User: The target is an acyl carrier protein from a Micrarchaeota archaeon.

Target sequence: MDKKEVEKKVKGVVADVFDVSVKKLTPETDFVDDLHAKSMEIVELLAALEMEFGFRIPQRGVRDNRTVGQAVEYMYKRAKKLKK

Starting nanobody, numbered sequentially: QVQLQESGGGLVQAGGSLRLSCAASGRIFSIRGVGWYRQAPGKERELVATIFSNGYINYADSVRGRFTIARDNAKNTVYLQMNSLNPEDTAVYYCNALIRLSPNAPPQFYWGQGTQVTVSS

Reply: All structures and outcomes here come from a prediction model, and real binding may differ.

User: What happens with T to Q at position 50 and F to Y at position 109 of the nanobody?

Reply: Binder T50 hydrogen-bonds to target E52, while binder F109 lies against target A47, E50 and M51. The mutant is computed to be strongly unfavorable. No reliable binding arrangement emerges, so neither substitution can be singled out, and the parent sequence stays.

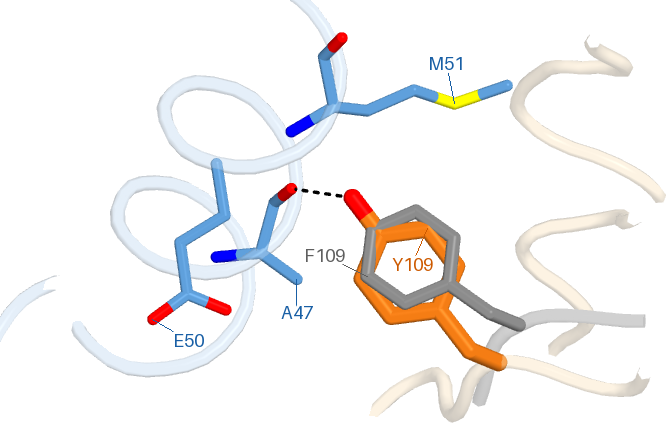
F to Y at position 109 near target A47, E50 and M51, with the old side chain gray, the new orange and target residues blue. Here and below, any dashes link polar atoms that lie close in one sampled model; the text counts only contacts that most of the models share.

User: How about N to R at position 54, N to V at 96 and N to Y at 104?

Reply: In CDR2, N54 touches and hydrogen-bonds to target D16; in CDR3, N96 and N104 graze target M51 and M40. This combination is computed to be strongly favorable and becomes the parent sequence. R54 keeps hold of D16 and adds a salt bridge to target D19, while the other two remain peripheral. Charge pairing plausibly helps, though the three share the credit.

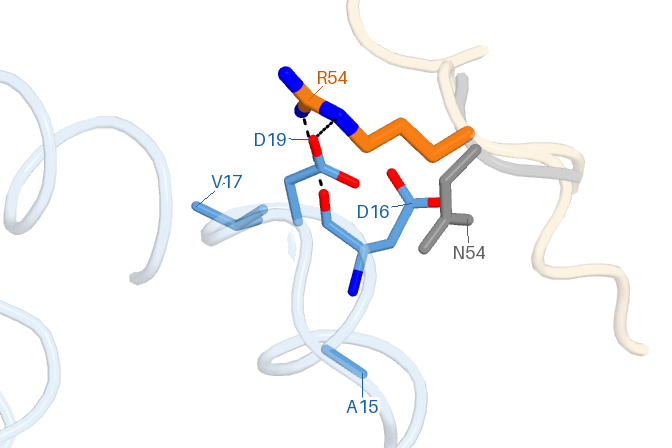
N to R at position 54, beside target D16 and D19.

User: And R to N at position 32, L to H at 98 and P to I at 106?

Reply: R32, in CDR1, forms a salt bridge with target E44, L98 covers target A47 and A48, and P106 meets target V43. Together these are computed to be strongly unfavorable and are dropped. The salt bridge disappears, H98 reaches only A47, and I106 finds no stable partner. Poorer nonpolar packing may contribute.

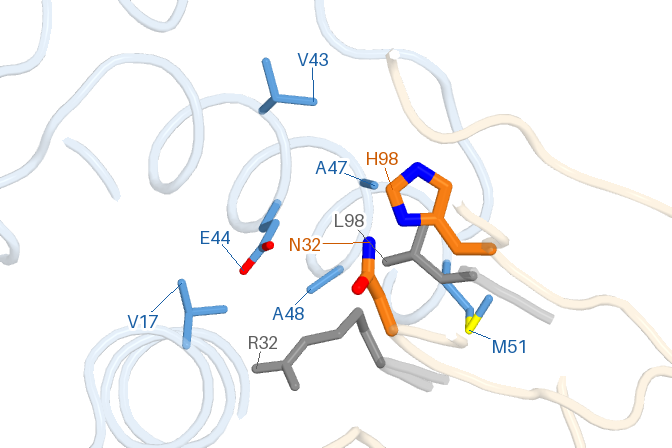
R to N at position 32 and L to H at 98, near target E44, A47 and A48.

User: What about R to L at position 32 with Y to G at 56?

Reply: R32 pairs with target E44. In CDR2, Y56 rests on target G12, V13 and D16 and hydrogen-bonds to E52. The pair is computed to be highly unfavorable, leaving the parent sequence unchanged. L32 touches E44 without charge pairing, and G56 retains only a backbone bond to D16. Removing the ring probably uncovers a helix surface suited to flat side chains, though either substitution could matter.

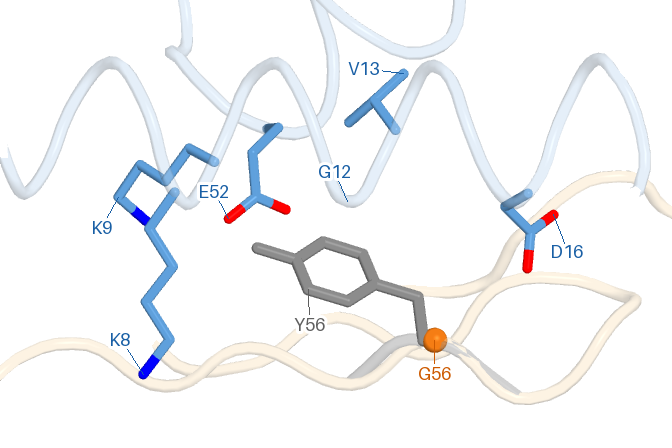
Y to G at position 56, over target G12, V13 and D16.

User: What does F to K at position 52 do?

Reply: Binder F52, in CDR2, nestles among target V13, D16, A48, M51 and E52. Lysine is computed to be strongly unfavorable and is discarded. It gains a salt bridge to E52 but abandons V13, A48 and M51, suggesting that charge cannot replace a ring on this greasy patch.

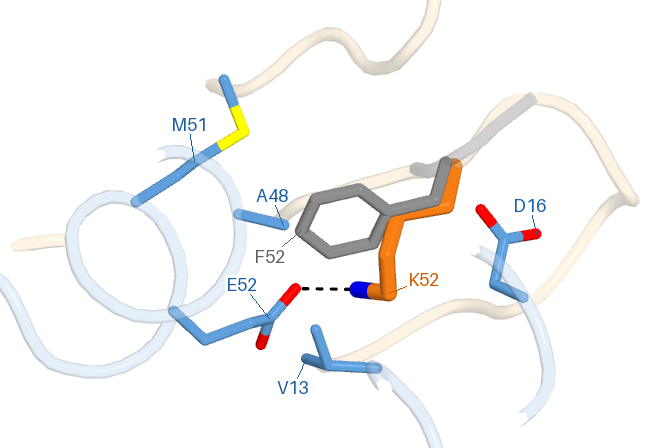
F to K at position 52, among target V13, A48, M51 and E52.

User: And N to V at position 58?

Reply: N58, also in CDR2, touches and hydrogen-bonds to target E52. This is computed to be unfavorable, so the parent sequence stands. Valine still touches E52, but both its position and binder Y56 lose their hydrogen bonds to it. A branched, nonpolar group may crowd the carboxylate.

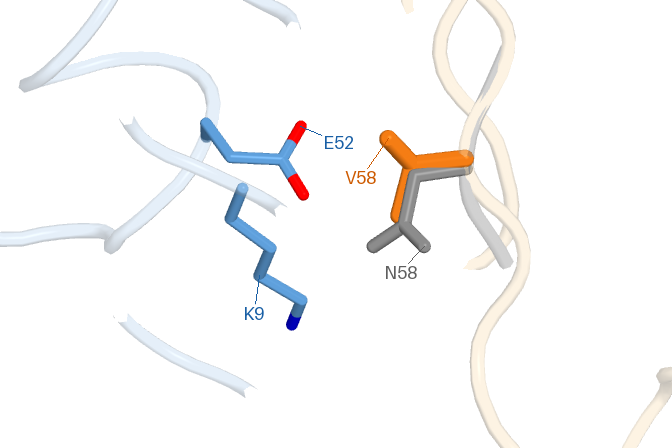
N to V at position 58, near target K9 and E52.

User: How does R to I at position 54 fare?

Reply: R54 hydrogen-bonds to target D16 and pairs with D19. The mutant is computed to be highly unfavorable and is set aside. Isoleucine keeps a backbone bond and packing with D16 but loses D19 entirely. This acidic spot probably prefers a polar neighbor.

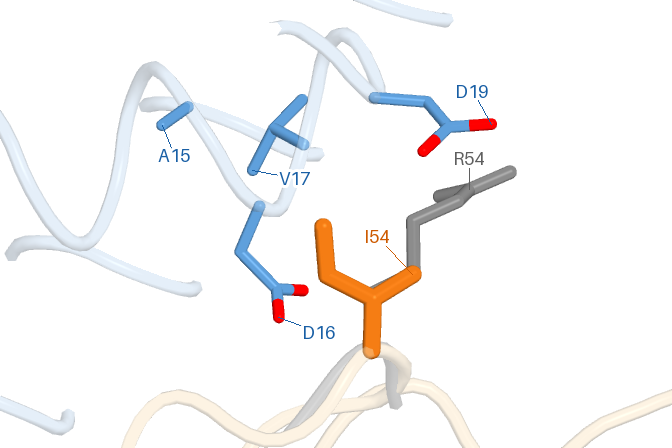
I replacing R at position 54, beside target D16 and D19.

User: What about N to G at position 58?

Reply: That asparagine hydrogen-bonds to target E52. Glycine is computed to be favorable, giving a new parent sequence. It hardly reaches E52, but binder Y56 now packs there, and framework Y37 and R64 gain contacts with target G54 and E5. Free space here apparently lets neighbors settle, outweighing the lost bond.

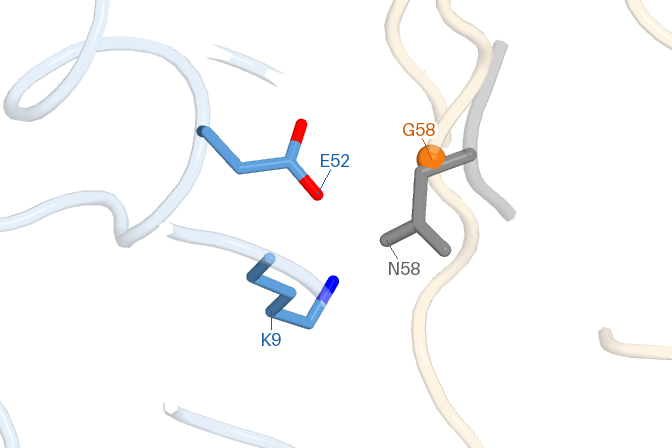
N to G at position 58, near target K9 and E52.

User: And S to K at position 53 with Y to G at 59?

Reply: These CDR2 residues only brush target D16 and K9, respectively. The mutant is computed to be favorable, and both substitutions join the parent sequence. K53 bonds to D16 through its backbone, as G59 does to target K9 and E52, although binder Y56 lets go of E52. A closer backbone approach may explain the gain, but the two effects cannot be separated.

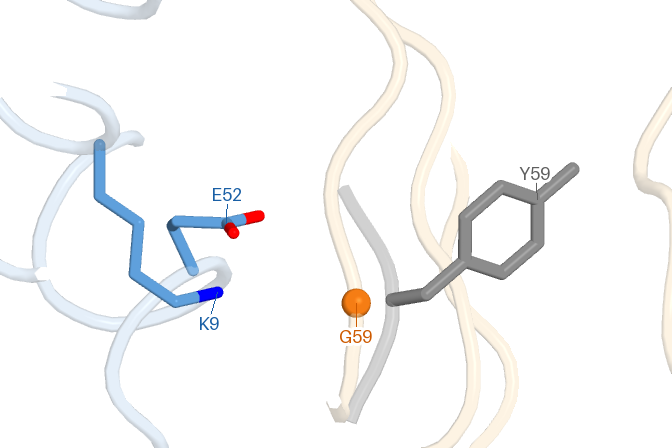
Y to G at position 59, near target K9 and E52.

User: What of G to Y at position 35, G to P at 59 and R to V at 100?

Reply: G35 skims target M51, G59 bonds to target K9 and E52, and R100 touches target M40. This trio is computed to be strongly unfavorable and is not kept. No dependable complex is predicted. Tyrosine may lack room, and proline has no backbone NH to donate, but the cause is unresolved.

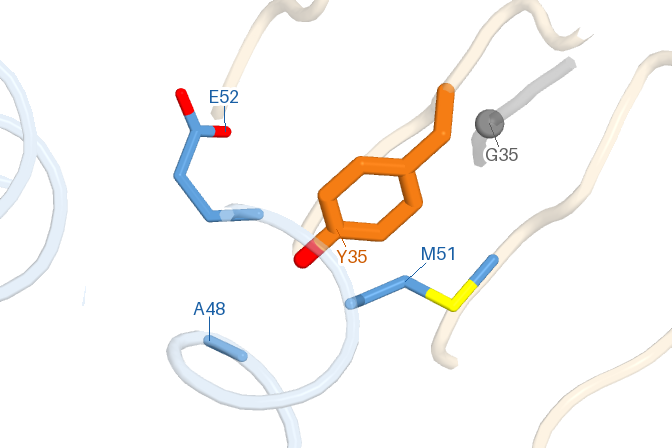
G to Y at position 35, near target A48, M51 and E52.

User: How about F to Y at position 52, R to N at 54 and V to I at 96?

Reply: F52 fills the patch around target V13, A48 and M51, R54 pairs with target D19, and V96 now touches M51. The net effect is computed to be neutral, so the parent sequence remains. Y52 adds a hydrogen bond to target E52, I96 keeps M51, and N54 contacts D16 and D19 without a salt bridge. That bridge seems dispensable, unless the other substitutions compensate.

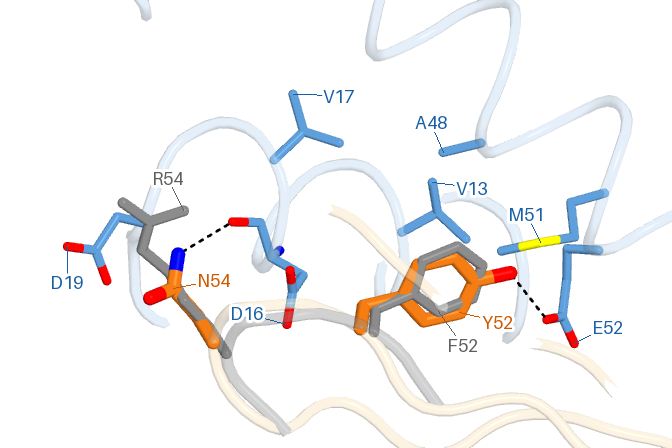
F to Y at position 52 and R to N at 54, near target D16, D19, M51 and E52.

User: And Y to H at position 56 with G to S at 58?

Reply: Y56 covers target G12, V13 and D16, while G58 scarcely meets target E52. This mutant is computed to be unfavorable and is dropped. Both new residues hydrogen-bond to E52, and S58 also to target K9, but binder G59 loses its bond to K9 and binder Y37 its bond to target M51. The new bonds may displace more useful ones.

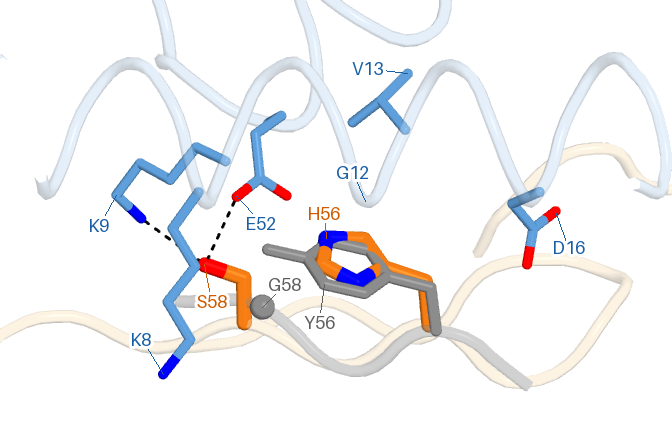
Y to H at position 56 and G to S at 58, near target K9, G12 and E52.

User: What about R to K at position 32 and Y to W at 56?

Reply: R32 pairs with target E44, and Y56 lies across target G12, V13 and D16. The result is computed to be essentially unchanged, and the parent sequence stays. Lysine preserves the salt bridge, and tryptophan extends to target K9 and E52. Each probably fills its predecessor's role.

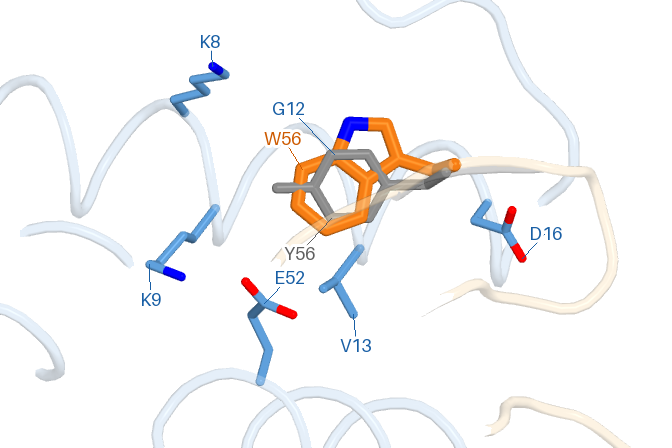
Y to W at position 56, over target K9, G12, V13 and D16.

User: And G to Q at position 33?

Reply: G33, in CDR1, has only a faint contact with target M51. Glutamine is computed to be strongly unfavorable and is discarded. It presses against target A48 and M51, while binder F52 loses M51. It likely intrudes on space the ring needs.

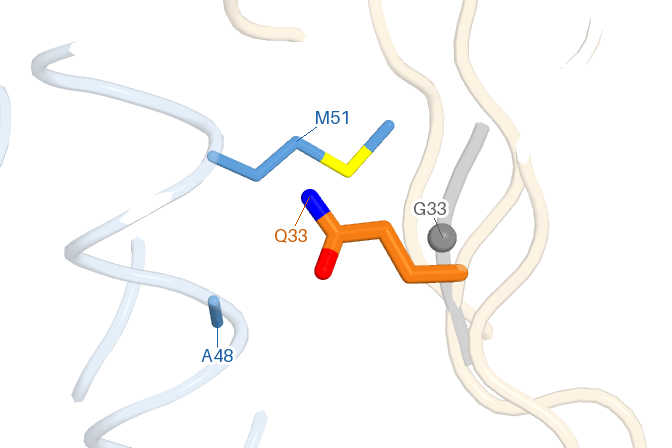
G to Q at position 33, beside target A48 and M51.

User: What does F to Y at position 52 do alone?

Reply: F52 contacts target V13, D16, A48, M51 and E52. Tyrosine is computed to be neutral and is not adopted. It keeps those contacts and hydrogen-bonds to E52 and the backbone of A48. The ring seems to matter more than the hydroxyl.

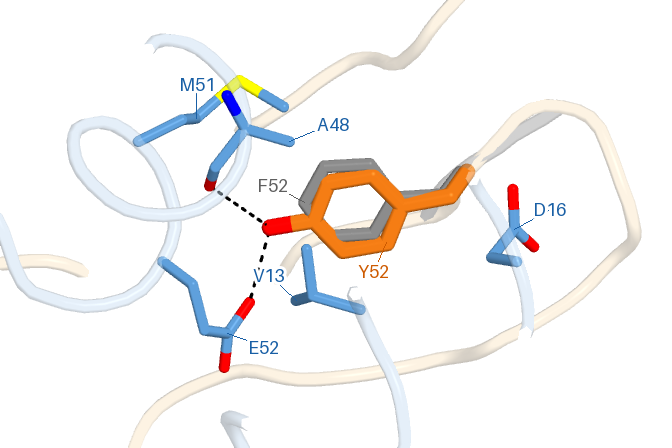
F to Y at position 52, among target V13, A48, M51 and E52.

User: And Y to W at position 56 alone?

Reply: Y56 sits on target G12, V13 and D16. The mutant is computed to be about equal to the parent sequence, which stays. Tryptophan also reaches target K9 and E52, so tyrosine presumably already covers the useful surface.

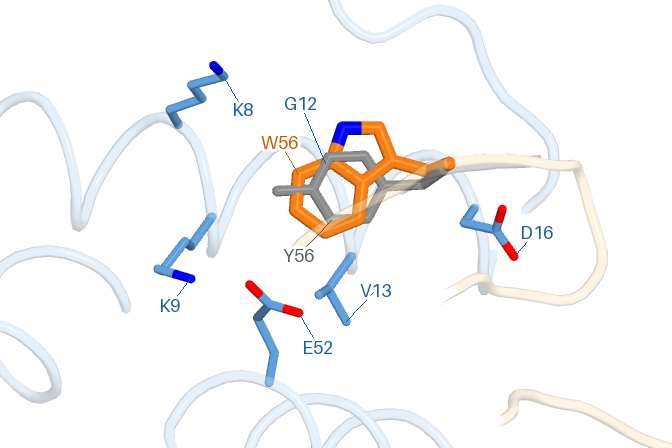
Y to W at position 56, near target K9, G12, V13 and E52.

User: How about R to H at position 32 with G to N at 55?

Reply: R32 forms a salt bridge with target E44, and the backbone of G55 bonds to target D16. These are computed to be neutral together and are not carried forward. N55 keeps the backbone bond. H32 almost leaves E44, but binder R100 takes over the salt bridge, perhaps compensating.

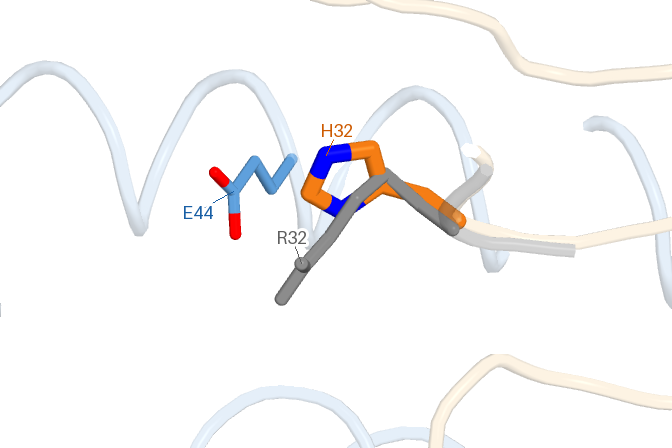
R to H at position 32, near target E44.

User: And T to V at position 50 with R to K at 54?

Reply: T50 touches target M51 and hydrogen-bonds to E52; R54 pairs with target D19. The change is computed to be negligible, so the parent sequence holds. V50 keeps M51 without the hydrogen bond, and K54 retains the salt bridge. Similar shape and charge, respectively, seem sufficient.

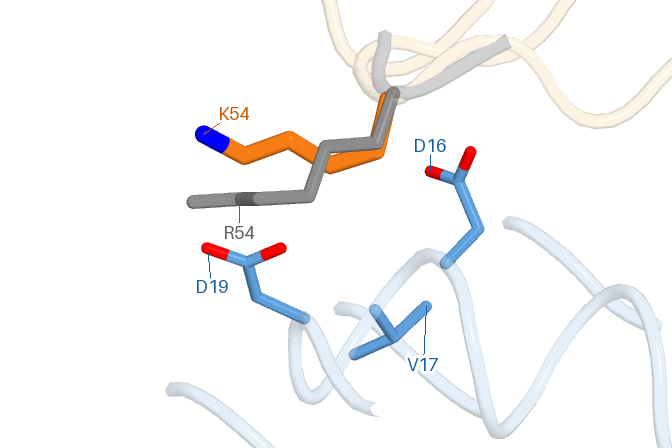
R to K at position 54, beside target D16 and D19.

User: Which design is best overall, and what does this target want?

Reply: The best is computed to be strongly favorable relative to the start, with a confidently predicted interface. It carries K53, R54, G58, G59, V96 and Y104.

Its sequence: QVQLQESGGGLVQAGGSLRLSCAASGRIFSIRGVGWYRQAPGKERELVATIFKRGYIGGADSVRGRFTIARDNAKNTVYLQMNSLNPEDTAVYYCVALIRLSPYAPPQFYWGQGTQVTVSS

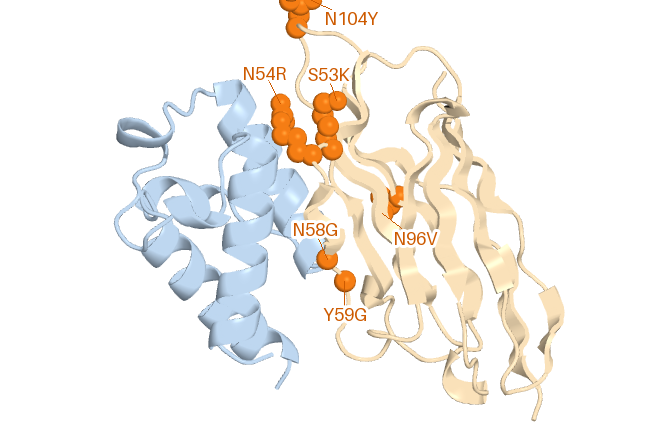
The final complex, target pale blue and binder pale orange, with side chains that differ from the start as orange spheres.

The predictions favor an interface centered on CDR2. Binder position 52 suits F or Y against target V13, A48 and M51, and position 56 suits Y or W over target G12 and V13. The backbone of binder residues 53 to 56 holds target D16, with a polar residue at 54, such as R or K, facing target D19. Glycine is favored at 58 and, alongside K53, at 59, near target K9 and E52. Binder L98, P106 and F109 supply nonpolar contacts along the target helix from M40 to M51, though none is tested alone, and binder R32 or R100 can pair with target E44.

The predictions argue against lysine at binder position 52, isoleucine at 54, valine at 58 and glutamine at 33. Extra hydrogen bonds or salt bridges appear to be a poor trade when they crowd the interface or cost aromatic packing.